The starting design is an antibody Fv set against a bacterial DUF1905 domain-containing protein. All structures and binding effects here are predictions rather than measurements, and they may be mistaken.

Target sequence: MKNEGMKFEFSAKPYHYSATEGMVGWVFVSLPKEISIDIRNIFKCLEEGWGRLKVTAIIGNTQWQTAIWFDTKQDTYLLPLKAAVRKKECIELNKPLQVIVCV

Starting design: VH: EVQLVQSGAEVKKPGESLKISCKGSGYSFTSYIIGWVRQMPGKGLEWMGIIVPSYSIARYSPSFQGQVTISADKSISTAYLQWSSLKASDTAMYYCARARTMTYKLLSFAYWGQGTLVTVSS VL: QSVLTQPPSVSGAPGQRVTISCTGSSSNGIRFLGFHWYQQLPGTAPKLLIYGNDKRPSGVPDRFSGSKSGTSASLAITGLQSEDEADYYCQSREVNGVILVFGGGTKLTVL

Predicted complex (target, then binder):
Amino acid sequence: MKNEGMKFEFSAKPYHYSATEGMVGWVFVSLPKEISIDIRNIFKCLEEGWGRLKVTAIIGNTQWQTAIWFDTKQDTYLLPLKAAVRKKECIELNKPLQVIVCV
Amino acid sequence: EVQLVQSGAEVKKPGESLKISCKGSGYSFTSYIIGWVRQMPGKGLEWMGIIVPSYSIARYSPSFQGQVTISADKSISTAYLQWSSLKASDTAMYYCARARTMTYKLLSFAYWGQGTLVTVSS
Amino acid sequence: QSVLTQPPSVSGAPGQRVTISCTGSSSNGIRFLGFHWYQQLPGTAPKLLIYGNDKRPSGVPDRFSGSKSGTSASLAITGLQSEDEADYYCQSREVNGVILVFGGGTKLTVL
């Protein structure tokens, strides 16, 4: 997505997840439920497998192409935070982070 | 300067088709929601639906679902409102309006077209 | 579906303060996210007057103000002027969907 899309702005706390003890895990934010419902009501028709929706994410001064995945158990989208972004923006786990997702 | 310029007034008969337009300029057309609003003579504003121009995704008010088609042609920065078969009760002023910002959370309409008067009479 | 109720009319003398209410009726616990206000002068397109409950766009005089309490919103106009004679609409969005809704409108008459 090269053009600016519809923006969804929220605050979330990054968390670490690893399915296997001792493995390098993943860092995510969960989009708030109200935001997730809004996105899905508009854009569900664009979802790929596993509820994957292409987005542009913006945190601080960093903007990157990525995707969100819908978690049907929580009715929320999950956004992975890749290591390069976490390093550049000095992102800390469990601290509020301002996030923009453009669909 | 952001502008929305709508097509001219229409006088139609029941059963005829119609497609009216709203051309946006002075901004990135694909970055903002366009809404359509009906105002029947002497009545209030009614939200009809929105278009997300980047994907041509339309969403409708329940009252208008199946009654009209909302579309966009991003190559000419134009949104459309279309009827396949007009009724006399479709006589109204129709406005297009652009979202104030790219953010969805507090969706409001900061820029309005001049309106297109549609008169449907036998 | 949800309805935003406004009084059909309000009036005031020049220089006075008037308020216009916008009350959401809740069906099935539907909540509204943010209230916006529009002014429609006779024969013209609506103009955004207040957004996000209480914020004014550039060029809107500070004698117009908005507020929200629960499911209700209020537009206040102080220092009423003859050019304020217009129709006023509230608008909101339902939290659980794409549903936008306008209030029925309020005709303001300046005496």

Numbering runs sequentially along each chain and follows no antibody scheme. Heavy-chain CDR-H2 rests on a largely hydrophobic patch formed by target Ile42, Phe43, Cys45, Leu46 and Val103. CDR-H3 lies along the target strand from Met6 to Phe8, while Ile33 of CDR-H1 also touches target Met6. Light-chain CDR-L3 meets a polar helical face at target Glu34, Asp38 and Asn41. Each mutant is compared with its parent, the best design up to that point.

## Heavy-chain R59K

Heavy-chain Arg59, in CDR-H2, hydrogen-bonds to the backbone of target Asn41 and Ile42 and leans against Ile42. With lysine in its place, predicted binding is about the same, and the parent stays. Lysine loses the bond to Ile42 but keeps the other contacts, so another long, positive donor seems adequate.

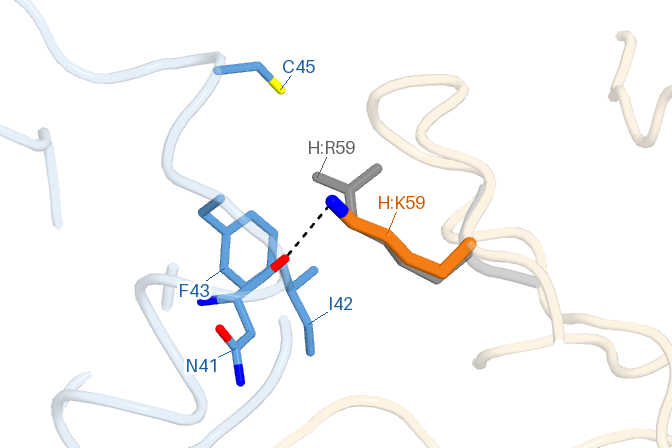
Heavy-chain R59K near target Asn41, Ile42, Phe43 and Cys45, with the old side chain gray, the new one orange and target residues blue. Throughout, dashed lines are the polar contacts of just the one model drawn; the description keeps to bonds found in a majority of the models.

## Heavy-chain I57Y/R59N

This mutant replaces both heavy-chain Arg59 and Ile57, which sits against target Phe43, Cys45 and Leu46. It is predicted to bind far more weakly and is dropped. The complex cannot be modelled reliably. Tyrosine may crowd the patch, and asparagine may be too short to reach the target backbone, but their effects cannot be separated.

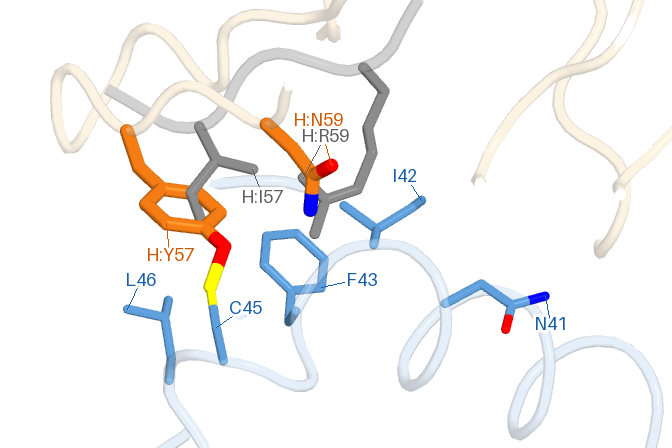
Heavy-chain I57Y/R59N with target Asn41, Ile42, Phe43, Cys45 and Leu46.

## Light-chain R93G

In CDR-L3, light-chain Arg93 forms a salt bridge with target Asp38. The swap to glycine is expected to reduce affinity, so arginine remains. The mutant's placement is uncertain, but glycine has no side chain to pair with a carboxylate, and the missing bridge is a likely cost.

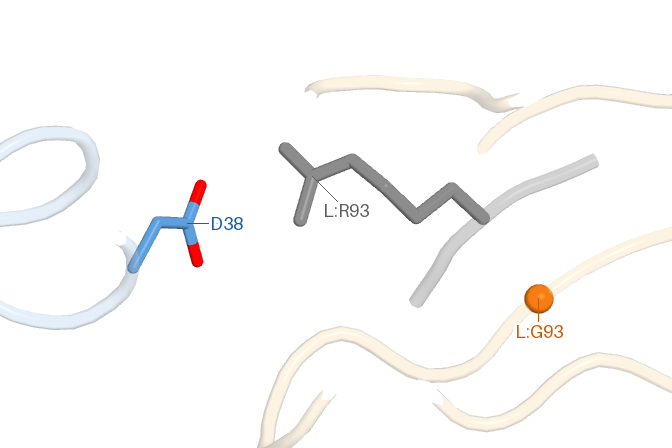
Light-chain R93G with target Asp38.

## Heavy-chain R59S/Y104G

Heavy-chain Tyr104, in CDR-H3, nestles among target Met6, Phe8, Asp38 and Ile42, and its backbone bonds to that of target Lys7. Here it becomes glycine, while heavy-chain Arg59, the donor to the helix backbone, becomes serine. The pair is predicted to impair binding and is set aside. No dependable structure emerges. Both swaps remove much of a contacting side chain, and either could be responsible.

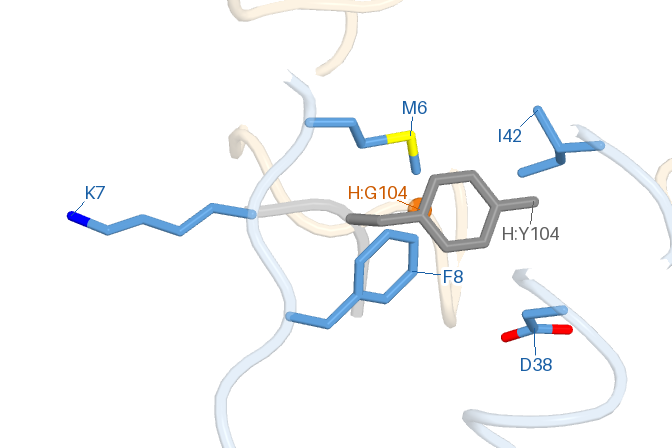
Heavy-chain Y104G among target Met6, Lys7, Phe8, Asp38 and Ile42.

## Heavy-chain Y104R

Now heavy-chain Tyr104, which spans the target's strand and helix, changes alone. Arginine is expected to reduce affinity sharply, and the parent is kept. The new contacts are uncertain. Although target Asp38 offers an opposite charge, the other neighboring side chains are mostly hydrophobic and probably suit a ring better than a charged group.

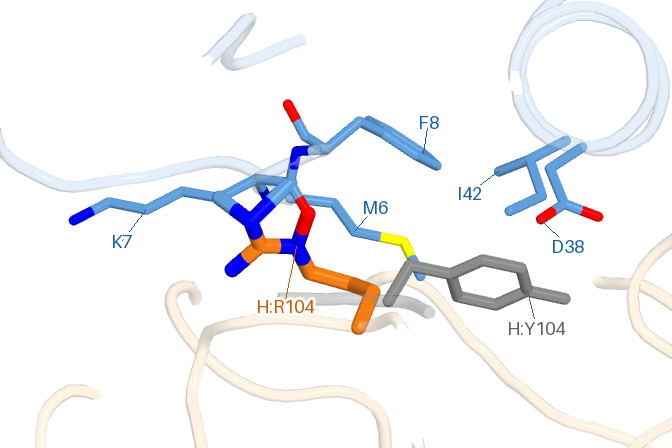
Heavy-chain Y104R with target Met6, Lys7, Phe8, Asp38 and Ile42.

## Heavy-chain M102W and light-chain V95D

Heavy-chain Met102 lies against target Lys7 and shares a backbone hydrogen bond with it, while light-chain Val95 touches target Glu34. Swapping both leaves expected affinity essentially unchanged, and neither swap is kept. Tryptophan contacts target Lys7 and Glu9 but lacks the backbone bond, and aspartate finds no lasting partner. Gains and losses may cancel, or each may be small.

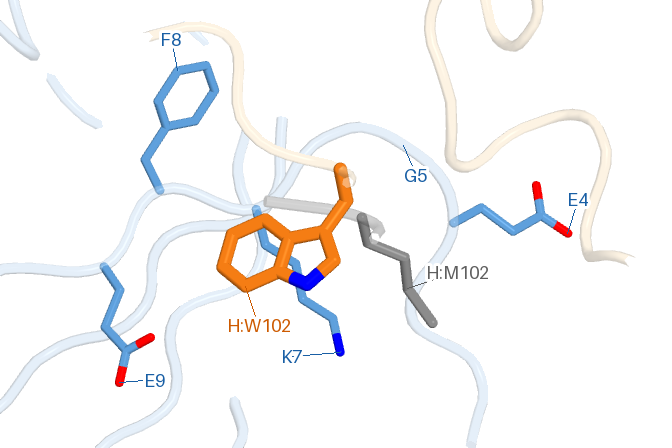
Heavy-chain M102W beside target Glu4, Gly5, Lys7, Phe8 and Glu9.

## Heavy-chain Y104D

Aspartate replaces the ring of heavy-chain Tyr104 between target Met6, Phe8, Asp38 and Ile42. This mutant is predicted to bind more weakly, so tyrosine stays. Its docking is unresolved. Since either charge fares poorly here, lost packing and the cost of taking a charge out of water are plausible shared causes.

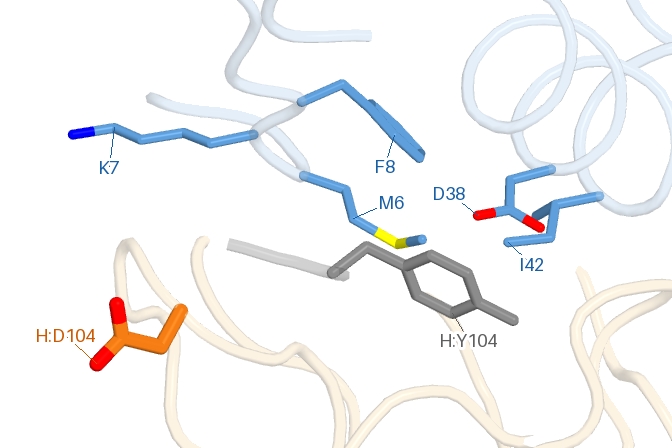
Heavy-chain Y104D laid onto the parent's pose, with target Met6, Lys7, Phe8, Asp38 and Ile42.

## Heavy-chain Y55H/M102R

Heavy-chain Tyr55 covers target Phe43, Leu46 and Val103, and heavy-chain Met102 contacts only target Lys7. Together, the swaps are predicted to improve binding greatly, and this mutant becomes the parent.

His55 still rests on target Phe43 and Leu46. Arg102 retains the backbone bond with Lys7 and reaches the target's N-terminal loop, hydrogen-bonding to the backbone of Asn3, Glu4 and Gly5 and to the Asn3 side chain. Elsewhere, light-chain Val95 loses touch with target Glu34. A guanidinium group can donate several hydrogen bonds at once, which may outweigh its closeness to the positive Lys7. That network is an attractive explanation, but neither swap is tested alone, so the credit belongs to the pair.

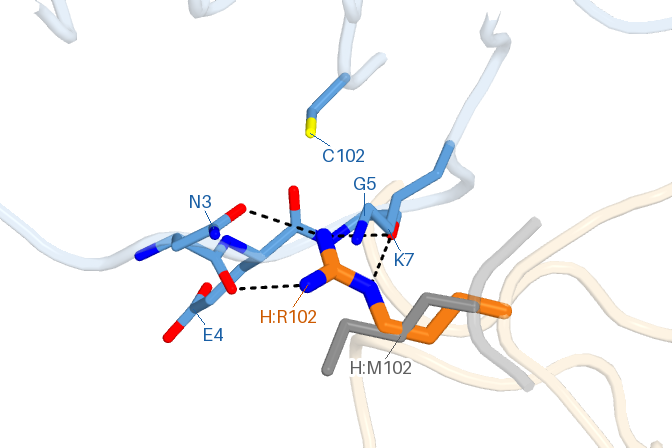
Heavy-chain M102R with target Asn3, Glu4, Gly5, Lys7 and Cys102.

## Heavy-chain H55D/T103Y

Heavy-chain His55 contacts target Phe43 and Leu46, whereas heavy-chain Thr103 only grazes target Lys7. The double swap is expected to reduce affinity severely and is discarded. There is no trustworthy model of its contacts. A carboxylate would be poorly matched to the hydrophobic patch, though a bulky tyrosine might also disturb CDR-H3.

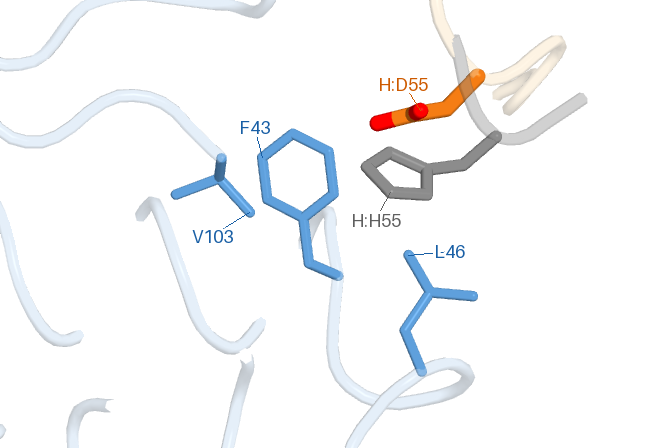
Heavy-chain H55D facing target Phe43, Leu46 and Val103.

## Light-chain R93A

Light-chain Arg93, still paired with target Asp38, becomes alanine. The mutant is predicted to bind much more weakly, and the parent stands. Alanine makes no stable contact with the target, and packing is also lost between heavy-chain Arg102 and target Glu4, light-chain Asn96 and target Ile37, and light-chain Val98 and target Asn41. The salt bridge may therefore help seat the wider interface.

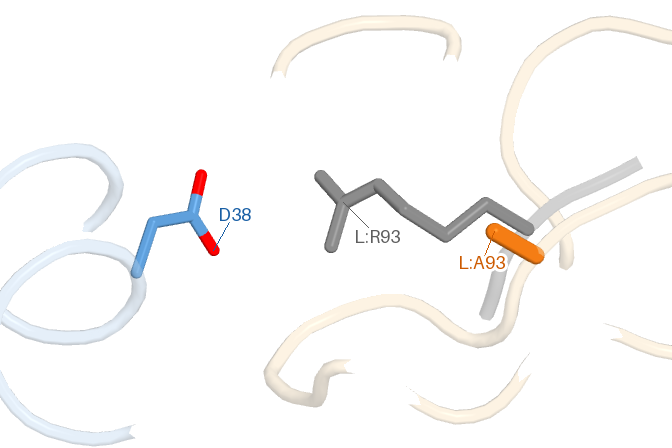
Light-chain R93A opposite target Asp38.

## Heavy-chain S54R

Heavy-chain Ser54, in CDR-H2, makes only glancing contact with target Gly5 and Val103. Arginine here is expected to enhance affinity, and the swap is carried forward. Arg54 forms a salt bridge with target Glu4, lies against Glu4 and Val103, and hydrogen-bonds to the backbone of both. Heavy-chain Arg102 gives up its bond to the backbone of target Asn3. The longer side chain apparently repays that loss by reaching partners that serine cannot.

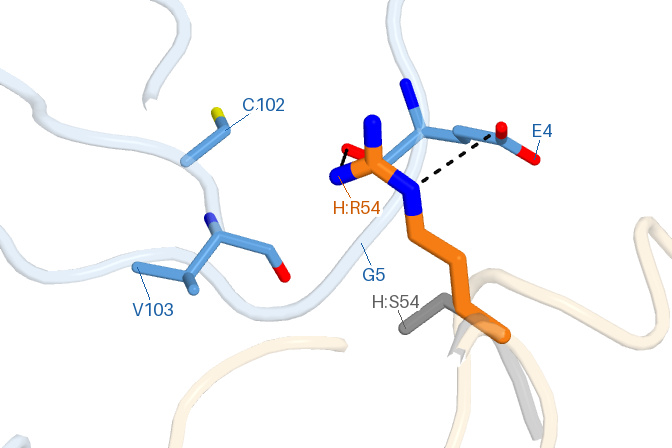
Heavy-chain S54R with target Glu4, Gly5, Cys102 and Val103.

## Light-chain N96W

Light-chain Asn96 touches target Ile37 and hydrogen-bonds through its backbone to target Asn41. Tryptophan makes no appreciable difference to predicted binding and is not adopted. It keeps the Ile37 contact without the hydrogen bond, suggesting that added bulk finds little more to grip.

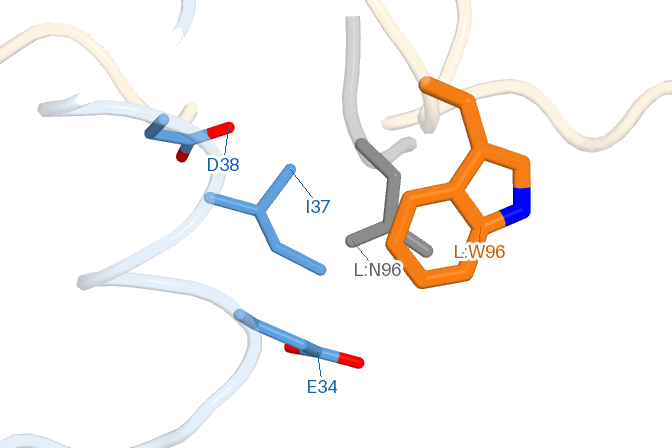
Light-chain N96W near target Glu34, Ile37 and Asp38.

## Light-chain G97K

Light-chain Gly97 just brushes target Asn41. With lysine there, the mutant is predicted to bind more tightly and becomes the parent. Lys97 has the same marginal contact, so the contacts do not explain the gain. A less flexible loop or longer-range attraction to the helix's acidic residues is possible, but both are conjecture.

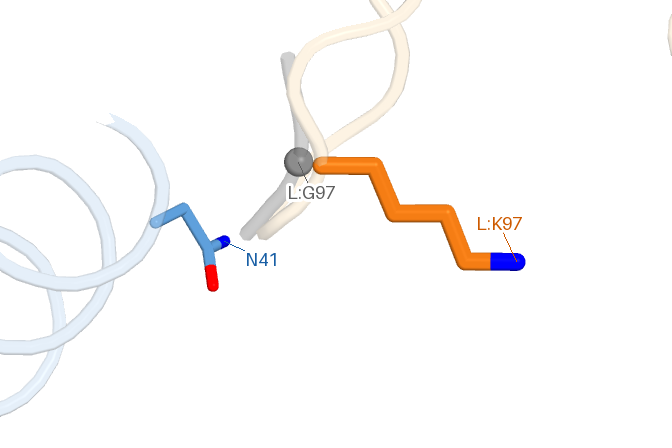
Light-chain G97K beside target Asn41.

## Light-chain R93S

Serine takes the place of light-chain Arg93, the partner of target Asp38. This swap is predicted to impair binding and is not retained. Ser93 has no persistent target contact. Like glycine and alanine, serine lacks both reach and charge, which points again to the salt bridge.

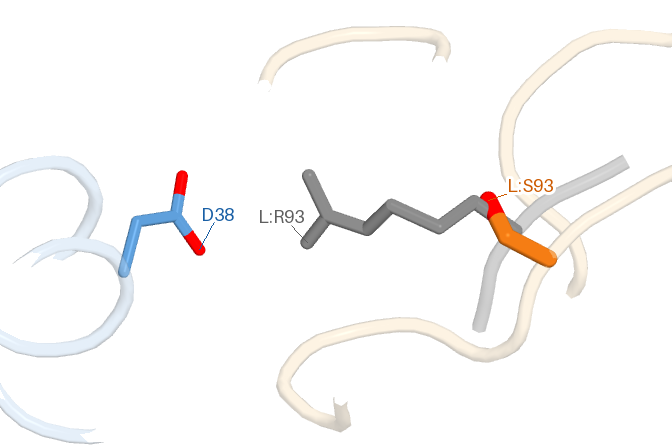
Light-chain R93S with target Asp38.

## Heavy-chain T103R

Heavy-chain Thr103, in faint contact with target Lys7, becomes arginine. Expected affinity stays about level, and the parent is unchanged. Arg103 gains a salt bridge with target Glu9 but also presses against the positive Lys7, so attraction and repulsion may offset each other.

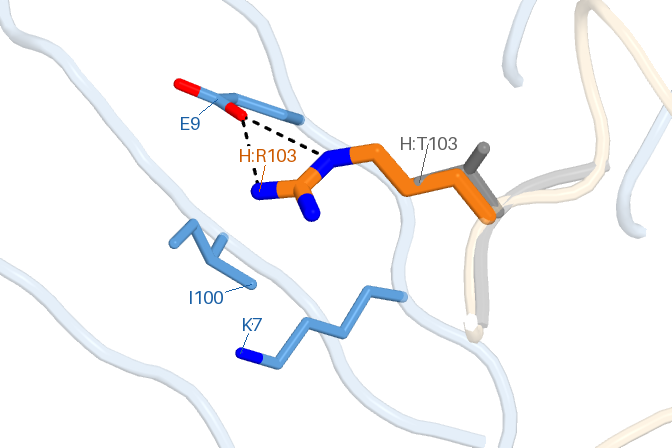
Heavy-chain T103R with target Lys7, Glu9 and Ile100.

## The resulting design

The best design of the series carries heavy-chain S54R/Y55H/M102R and light-chain G97K, and it is predicted to bind far more tightly than the start.

Final design: VH: EVQLVQSGAEVKKPGESLKISCKGSGYSFTSYIIGWVRQMPGKGLEWMGIIVPRHSIARYSPSFQGQVTISADKSISTAYLQWSSLKASDTAMYYCARARTRTYKLLSFAYWGQGTLVTVSS VL: QSVLTQPPSVSGAPGQRVTISCTGSSSNGIRFLGFHWYQQLPGTAPKLLIYGNDKRPSGVPDRFSGSKSGTSASLAITGLQSEDEADYYCQSREVNKVILVFGGGTKLTVL

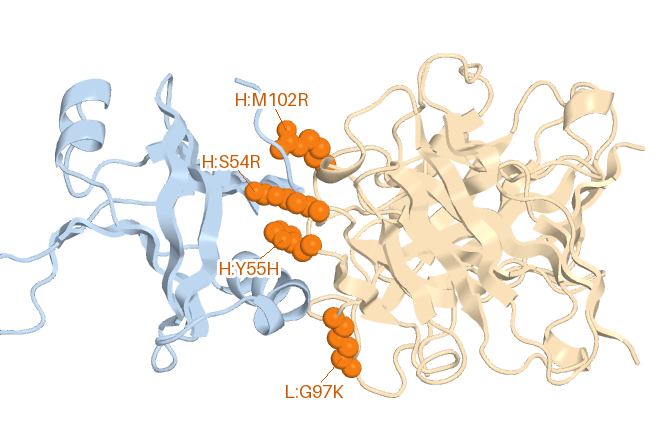
The whole final complex, with the target pale blue, the binder pale orange and side chains that differ from the start as orange spheres.

## What this target wants

The predictions favor a hydrophobic center flanked by long, positive side chains. At the center, heavy-chain Tyr104 supplies a ring against target Met6, Phe8 and Ile42. Heavy-chain Ile33, Val52, His55 and Ile57 together cover target Met6 and the patch around Phe43 and Leu46, although their individual contributions are untested.

Around this center, the favored design pairs light-chain Arg93 with target Asp38 and heavy-chain Arg54 with target Glu4. It also offers donors to exposed target backbone: arginine or lysine at heavy-chain position 59 for the helix, and heavy-chain Arg102, supported only in combination with His55, for the N-terminal loop. Lysine is preferred to glycine at light-chain position 97, for unclear reasons.

The predictions argue against charge at heavy-chain position 104 and small residues at light-chain position 93, and against the heavy-chain pairs I57Y/R59N, R59S/Y104G and H55D/T103Y. Extra bulk at light-chain position 96 brings no predicted benefit, and neither does arginine at heavy-chain position 103, where the new salt bridge comes with a like-charged neighbor.